The surface covered by this binder combined exposed strands, carrying acidic and aromatic side chains, with loops rich in proline and glycine. It belonged to a cell wall assembly/cell proliferation coordinating protein from Enterobacterales, possibly a single domain of it. All structures and binding effects described here came from computation, and none was measured.

Target sequence: MAIKLSIGIDHLDVKSVEYKYGIILPSGYIDFLKKYNGIYIGTGSYCTIPFSKVDDGEIDFQEMYGINAINPSFDLLRANEIRNEVVVLDNPFIIGADPGGNPFLINCEKSDSAVYYWDRTHIHFDNNFDYQETGEEGNVYKLSDSFSEFYGSIIVNVGGDKKIIKEHL

Starting minibinder, 66 residues: MKELTRKYIKKKIRKVDYLFKSFEEFKERFDILLDLFENTEDEKNKYFILRHIIRIIRKFIDFLKQ

Predicted structure:
Amino acid sequence: MAIKLSIGIDHLDVKSVEYKYGIILPSGYIDFLKKYNGIYIGTGSYCTIPFSKVDDGEIDFQEMYGINAINPSFDLLRANEIRNEVVVLDNPFIIGADPGGNPFLINCEKSDSAVYYWDRTHIHFDNNFDYQETGEEGNVYKLSDSFSEFYGSIIVNVGGDKKIIKEHL
Amino acid sequence: MKELTRKYIKKKIRKVDYLFKSFEEFKERFDILLDLFENTEDEKNKYFILRHIIRIIRKFIDFLKQ
Repeated sequence: MAIKLSIGIDHLDVKSVEYKYGIILPSGYIDFLKKYNGIYIGTGSYCTIPFSKVDDGEIDFQEMYGINAINPSFDLLRANEIRNEVVVLDNPFIIGADPGGNPFLINCEKSDSAVYYWDRTHIHFDNNFDYQETGEEGNVYKLSDSFSEFYGSIIVNVGGDKKIIKEHL
Repeated sequence: MKELTRKYIKKKIRKVDYLFKSFEEFKERFDILLDLFENTEDEKNKYFILRHIIRIIRKFIDFLKQ
């Protein structure tokens, strides 16, 4: 298996999501949704991003969610059913996950275009998080300054089988 | 004798696909994770593997709902 990209959506579908959640999505993420609308790093491929803040010195990337996914596991709206558990961010929006289920998210506030990593599964035992949990929801790490930077880090850190397959997820 | 490293465990986990076509594919992949869990002695690494076991079960439940 290889890297799967889903089926892009039109601008109106993105506007519907923004309206539903009362948010403004970063233009780089909108472009991703319009072009690809989902990523899955399949068997034989991997994506390991160096990240010194966590105790492993790296994090893994598994998937980006999409609008109107066929499989509920890749559905963007379903993934965001838990977005309000991230009380330490003002307007969190979940965009993807690592292999263990730790989400990647953006904070949809003015002047905040950063991508965050949410240790919801509590697999990291360091103290270098940017936002400490207030309950047991998981610490949050700032990963990149923008979605475009995050997406670029995915591309450069893909290893193994780099074959791309387009398949509605 | 030999300690399973986090790097080795991650390499084994990469062989586990979350896009099943059948129960048989799920079982095969689940058994790989379970075997890895049983052969790992370090508690932090066992916990790391456990999170993947939990996730593949959730992914299988989603497969059943399609």

The binder met this surface with its first helix, the following loop and its third helix. Each mutant was made from and compared with the template, meaning the best design so far.

The first mutant combined D to Y at position 17 with Y to R at position 47, and was predicted to bind worse. Binder D17 had hydrogen-bonded to target Y40 and T43, while binder Y47 had touched target I123 and the T121 backbone. The mutant could not be placed reliably, and neither swap could be singled out.

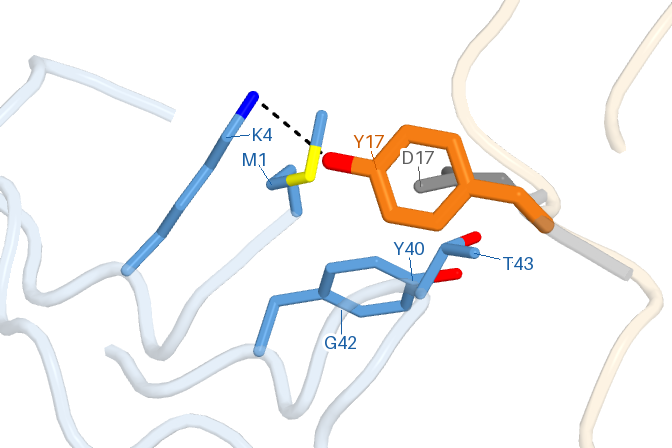
D to Y at position 17 near target Y40 and T43, with the old side chain gray, the new one orange and target residues blue. Only one of the repeated predictions is pictured each time, with dashes for its possible hydrogen bonds; the discussion ignores those that don't recur across predictions.

The calculation disfavored D to S at position 62. This third-helix aspartate had hydrogen-bonded to target S73 and formed a salt bridge with R78. The mutant's pose was uncertain, but a neutral serine could not have kept that charge pairing.

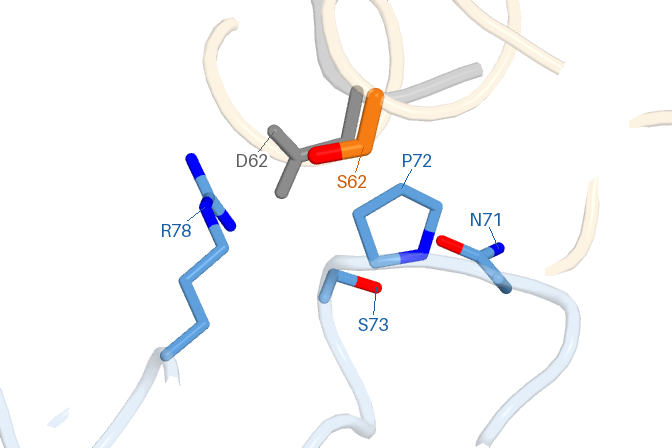
D to S at position 62, beside target P72, S73 and R78.

F to V at position 48 left predicted binding about the same. Valine rested against target I123 as phenylalanine had, suggesting that this third-helix contact did not require a ring.

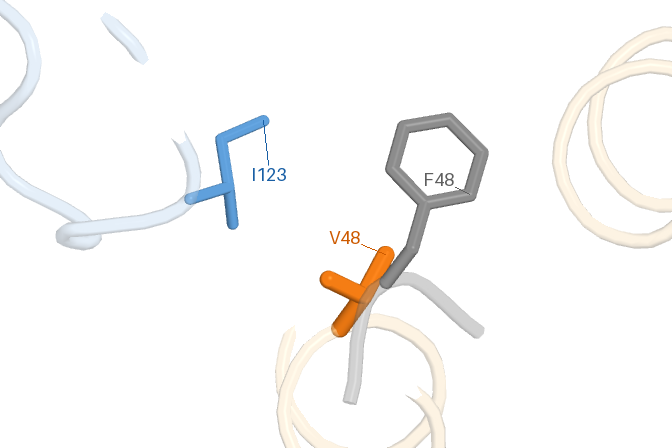
F to V at position 48, beside target I123.

A mutant with Y to K at position 47 and I to L at position 54 was predicted to bind better, and became the template. The lysine traded tyrosine's contacts for packing on target H122 and a hydrogen bond to its backbone. Binder R51 also gained a salt bridge with target D98. Position 54 made no lasting target contact either way, but the swaps were never separated, so the credit remained shared.

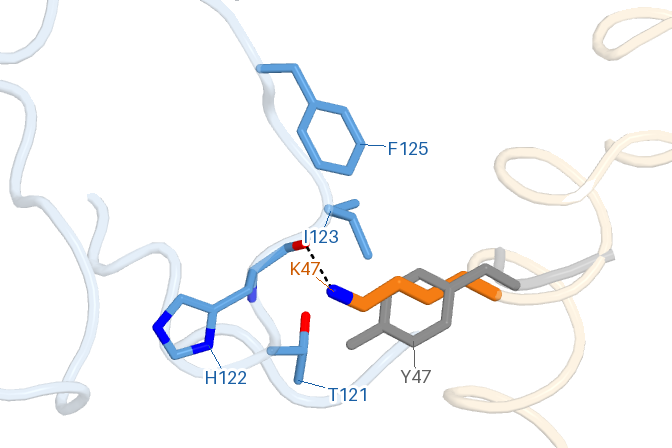
Y to K at position 47, near target T121, H122, I123 and F125.

F to I at position 48 was disfavored by the calculation. Isoleucine still touched target I123, but salt bridges shifted elsewhere, with binder K10 losing target E58 and binder R51 losing target D98. Since valine had been tolerated on the earlier template, the local contact offered no explanation.

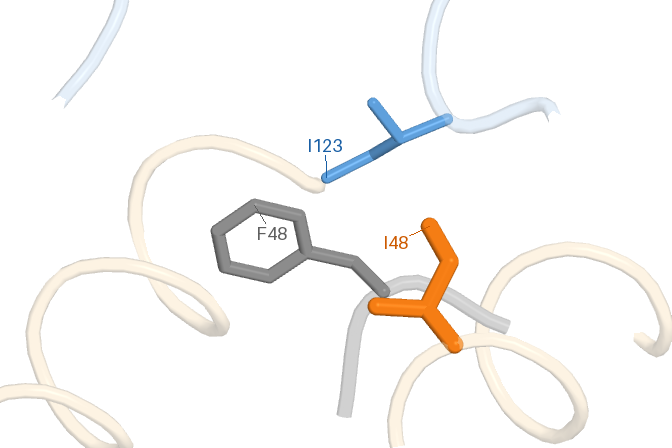
F to I at position 48, beside target I123.

Predicted binding hardly moved with R to S at position 51. The third-helix arginine had paired with target D98 and touched G100, T121 and I123, whereas serine only packed against T121. The long side chain apparently brought little net benefit.

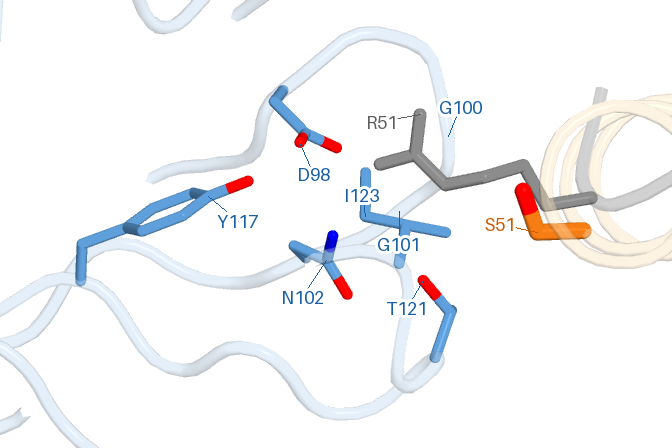
R to S at position 51, near target D98, G100, T121 and I123.

H to S at position 52 was also about neutral in the calculation. Histidine had lain against target P99 and G100, and serine merely grazed G100. Meanwhile, binder K10 lost its salt bridges and binder R6 reached target I123 and F125, changes that may have offset each other.

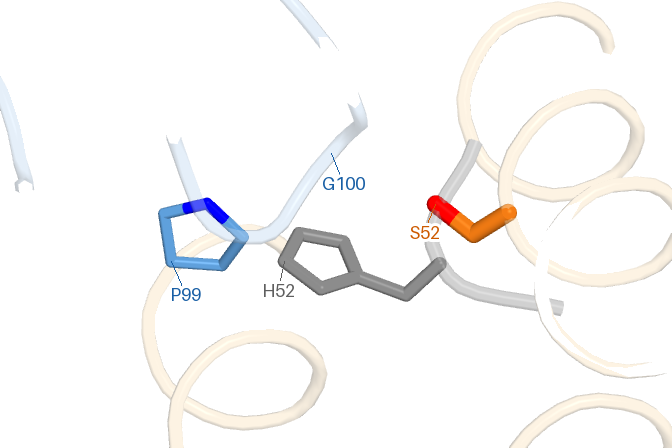
H to S at position 52, beside target P99 and G100.

With H to N at position 52, the binder was predicted to bind far worse. Asparagine only brushed target P99 and G100, and binder R51 lost its hold on target D98, G100 and I123. Serine had also given up packing without such a penalty, so the contacts left the difference unexplained.

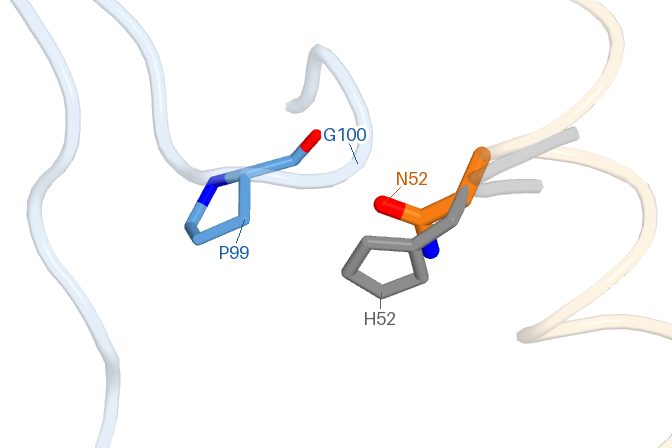
H to N at position 52, beside target P99 and G100.

Pairing D to Y at position 17 with H to L at position 52 was strongly disfavored by the calculation. No dependable pose emerged. Tyrosine may have fitted poorly where aspartate had bonded to target Y40 and T43, but it was never tried alone, and leucine facing target P99 and G100 could also have been responsible.

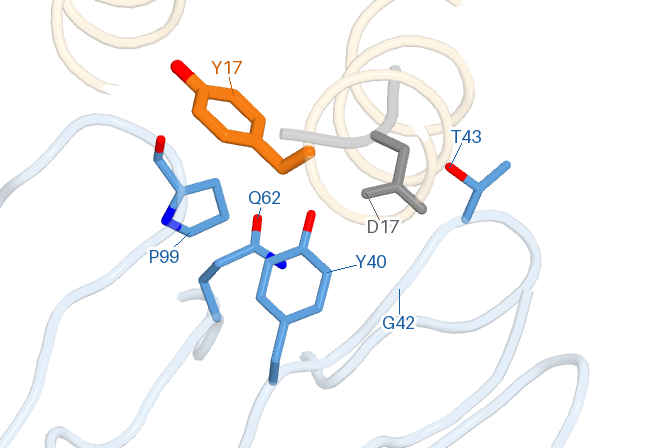
D to Y at position 17 near target Y40 and T43, with the mutant laid onto the earlier design's pose.

Y to R at position 18 gave much worse predicted binding. This loop tyrosine had packed against target Y40 and hydrogen-bonded to it through the binder's backbone. The mutant had no trustworthy pose, though a flexible, charged side chain plausibly supported the loop less well than a ring.

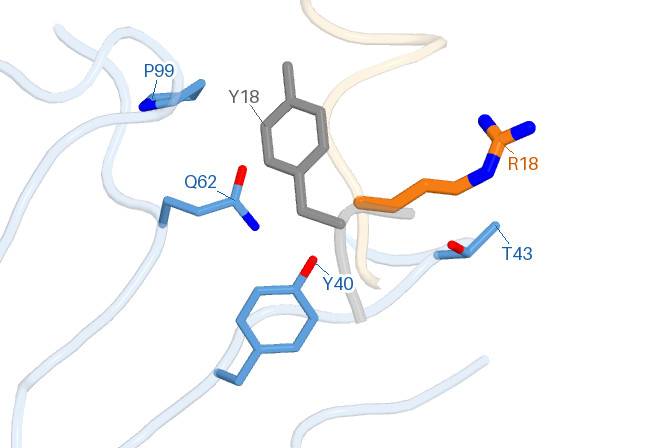
Y to R at position 18, near target Y40, T43 and P99.

The calculation heavily disfavored R to L at position 14 together with H to D at position 52. Binder R14, in the first helix, had lain on target Y46 and hydrogen-bonded to T48, a bond leucine's side chain could not make. The other swap introduced a charge where histidine had covered target P99 and G100. With the placement unresolved, either could have done the damage.

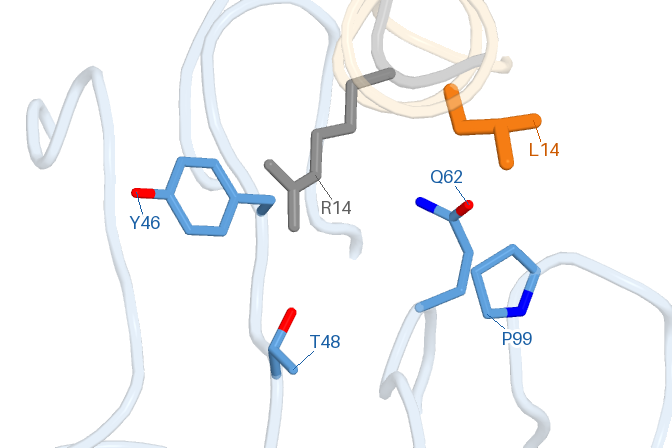
R to L at position 14 near target Y46 and T48, with the mutant laid onto the earlier design's pose.

The mutant carrying K to A at position 10 and R to K at position 55 was predicted to bind far worse. Binder K10 had formed salt bridges with target E58 and D60, and binder R55 with target E63. Alanine removed a charge facing an acidic patch, a plausible cost, but the pose was uncertain and the two effects were inseparable.

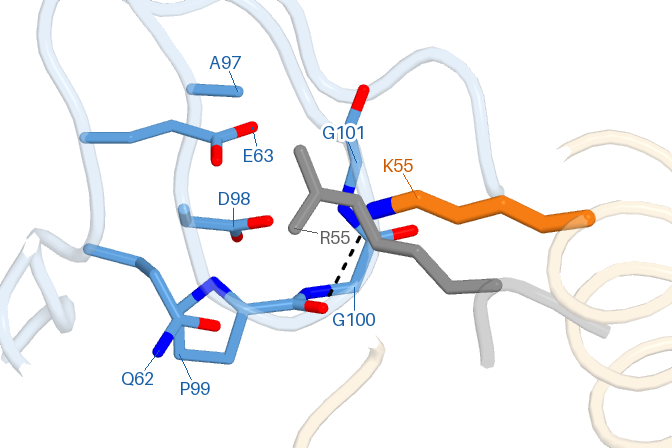
R to K at position 55, near target E63, P99, G100 and G101.

R to A at position 51 was favored by the calculation and carried into the template. Like serine, alanine kept only the packing on target T121, giving up the D98 salt bridge. Its advantage over serine may have come from its stronger helix preference, or from offering a nonpolar methyl group that was cheaper to bury.

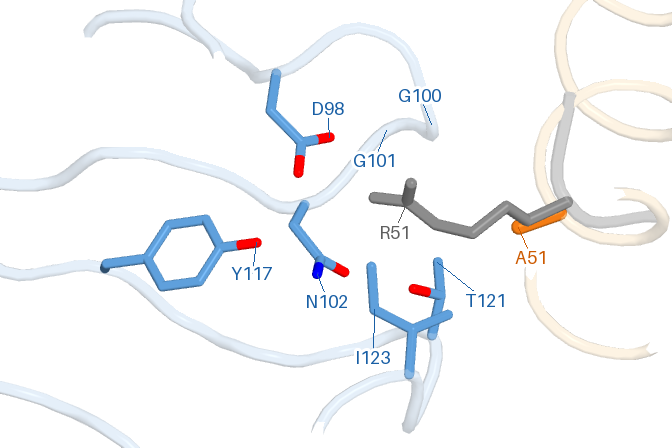
R to A at position 51, near target D98, G100, T121 and I123.

Predicted binding worsened with L to A at position 19. The loop leucine had spanned target K4, Y40 and F74, while alanine reached only Y40, probably leaving the aromatic patch underfilled. Binder D62 also lost its hydrogen bond to target S73.

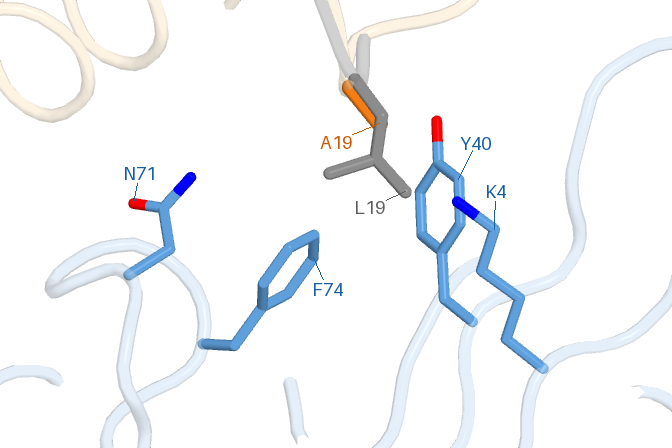
L to A at position 19, beside target K4, Y40 and F74.

K to Q at position 59 was likewise predicted to bind worse. Glutamine preserved the packing on target S73 but not the salt bridge with E63, suggesting that charge mattered at this third-helix position.

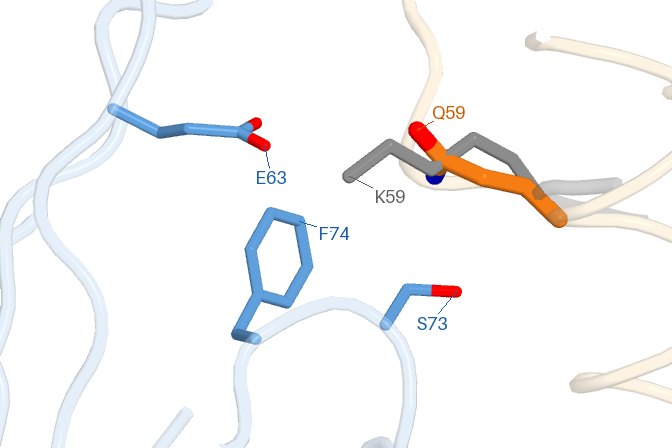
K to Q at position 59, near target E63, S73 and F74.

Combining L to R at position 19 with D to E at position 62 made predicted binding far worse. Arginine still touched target Y40 and F74 and gained a salt bridge with E167, but brought its charge close to K4. Glutamate, despite matching aspartate's charge, lost the hydrogen bond to target S73 and the salt bridge with R78. Both swaps may have contributed.

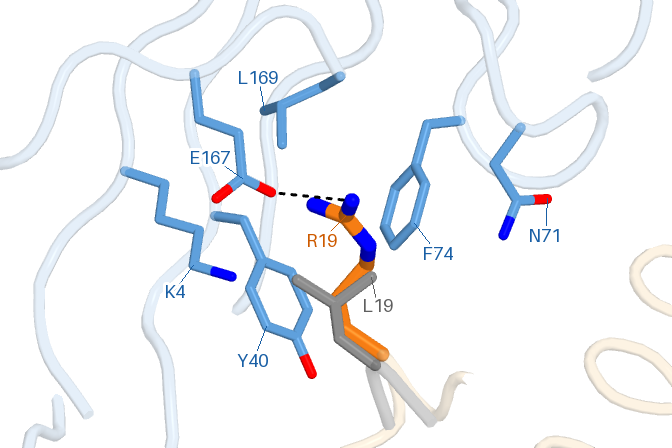
L to R at position 19, near target K4, Y40, F74 and E167.

The calculation favored Y to F at position 18 with R to N at position 55, and both entered the template. Phenylalanine kept the backbone hydrogen bond to target Y40 and packed against that residue, while binder L19 gained a backbone hydrogen bond to it. Asparagine retained a hydrogen bond to the target's P99 backbone and packing on G100, leaving target E63 to binder K59. Neither swap was tested alone.

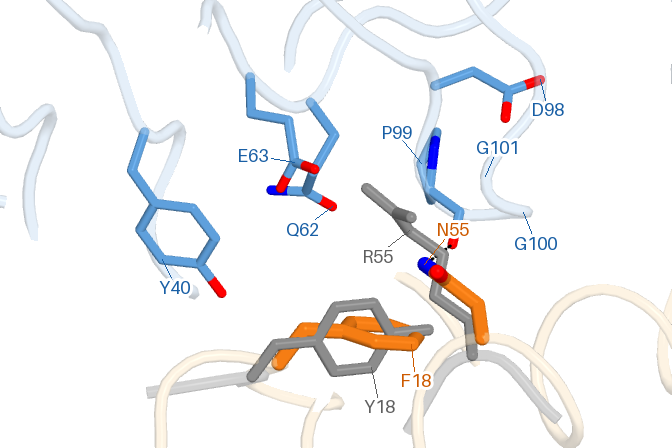
Y to F at position 18 and R to N at position 55, near target Y40, E63, P99 and G100.

F to Y at position 37 made no real difference to predicted binding. This second-helix position had no persistent target contact with either ring.

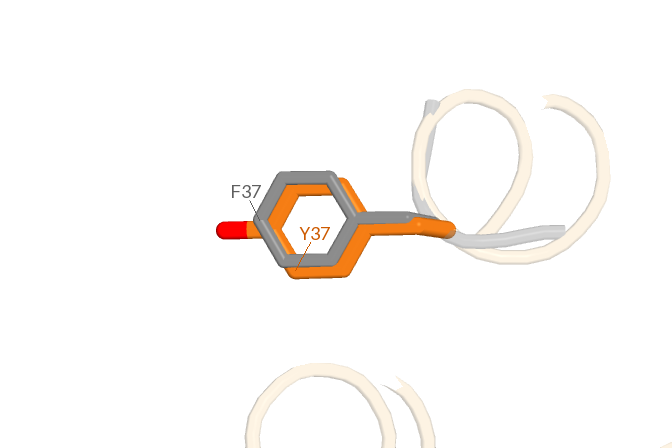
F to Y at position 37, with no target residue close enough to draw.

I to L at position 56 left the prediction essentially unchanged. Although in the third helix, neither side chain steadily engaged the target.

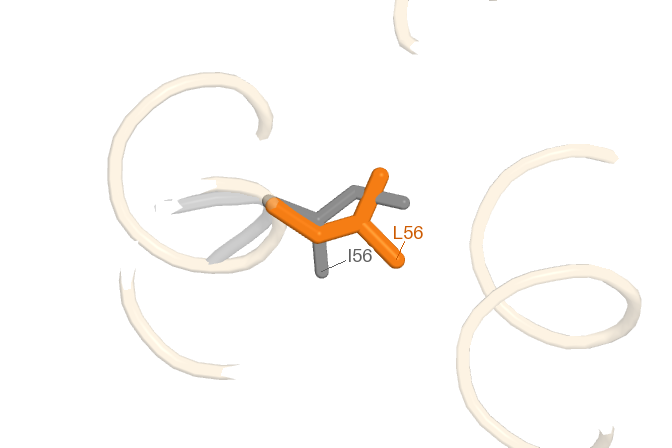
I to L at position 56, with no target residue near enough to show.

The best design overall therefore carried F18, K47, A51, L54 and N55. It was predicted to bind far better than the starting design, with a confidently modelled interface.

Final sequence: MKELTRKYIKKKIRKVDFLFKSFEEFKERFDILLDLFENTEDEKNKKFILAHILNIIRKFIDFLKQ

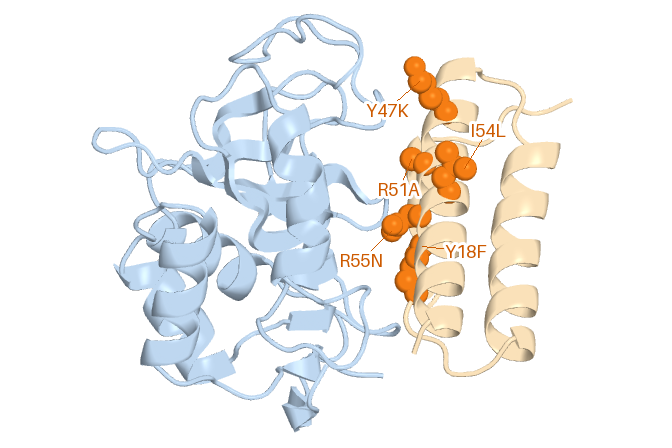
The final complex, with the target pale blue, the binder pale orange and side chains differing from the start as orange spheres.

Taken together, the predictions favored a binder that covered target Y40 and F74 with a ring at position 18 and a sizeable nonpolar residue at 19. They also favored matched charges: binder K59 opposite target E63, and binder D62 against target S73 and R78. Binder K10 faced the target's acidic D56, E58 and D60, binder R14 lay on target Y46, and binder D17 bonded to target Y40, although these three were only ever changed alongside another swap.

Along the target's P99 to G100 and T121 to I123 loops, the predictions favored alanine at binder position 51 and, with their companion swaps, lysine at 47 and asparagine at 55. Phenylalanine or valine served at 48, and histidine or serine at 52. They argued against arginine at 18, alanine at 19, isoleucine at 48, asparagine at 52, and removing the charge at 59 or 62. Salt bridges had to be judged individually, since the favored design had shed those at positions 51 and 55.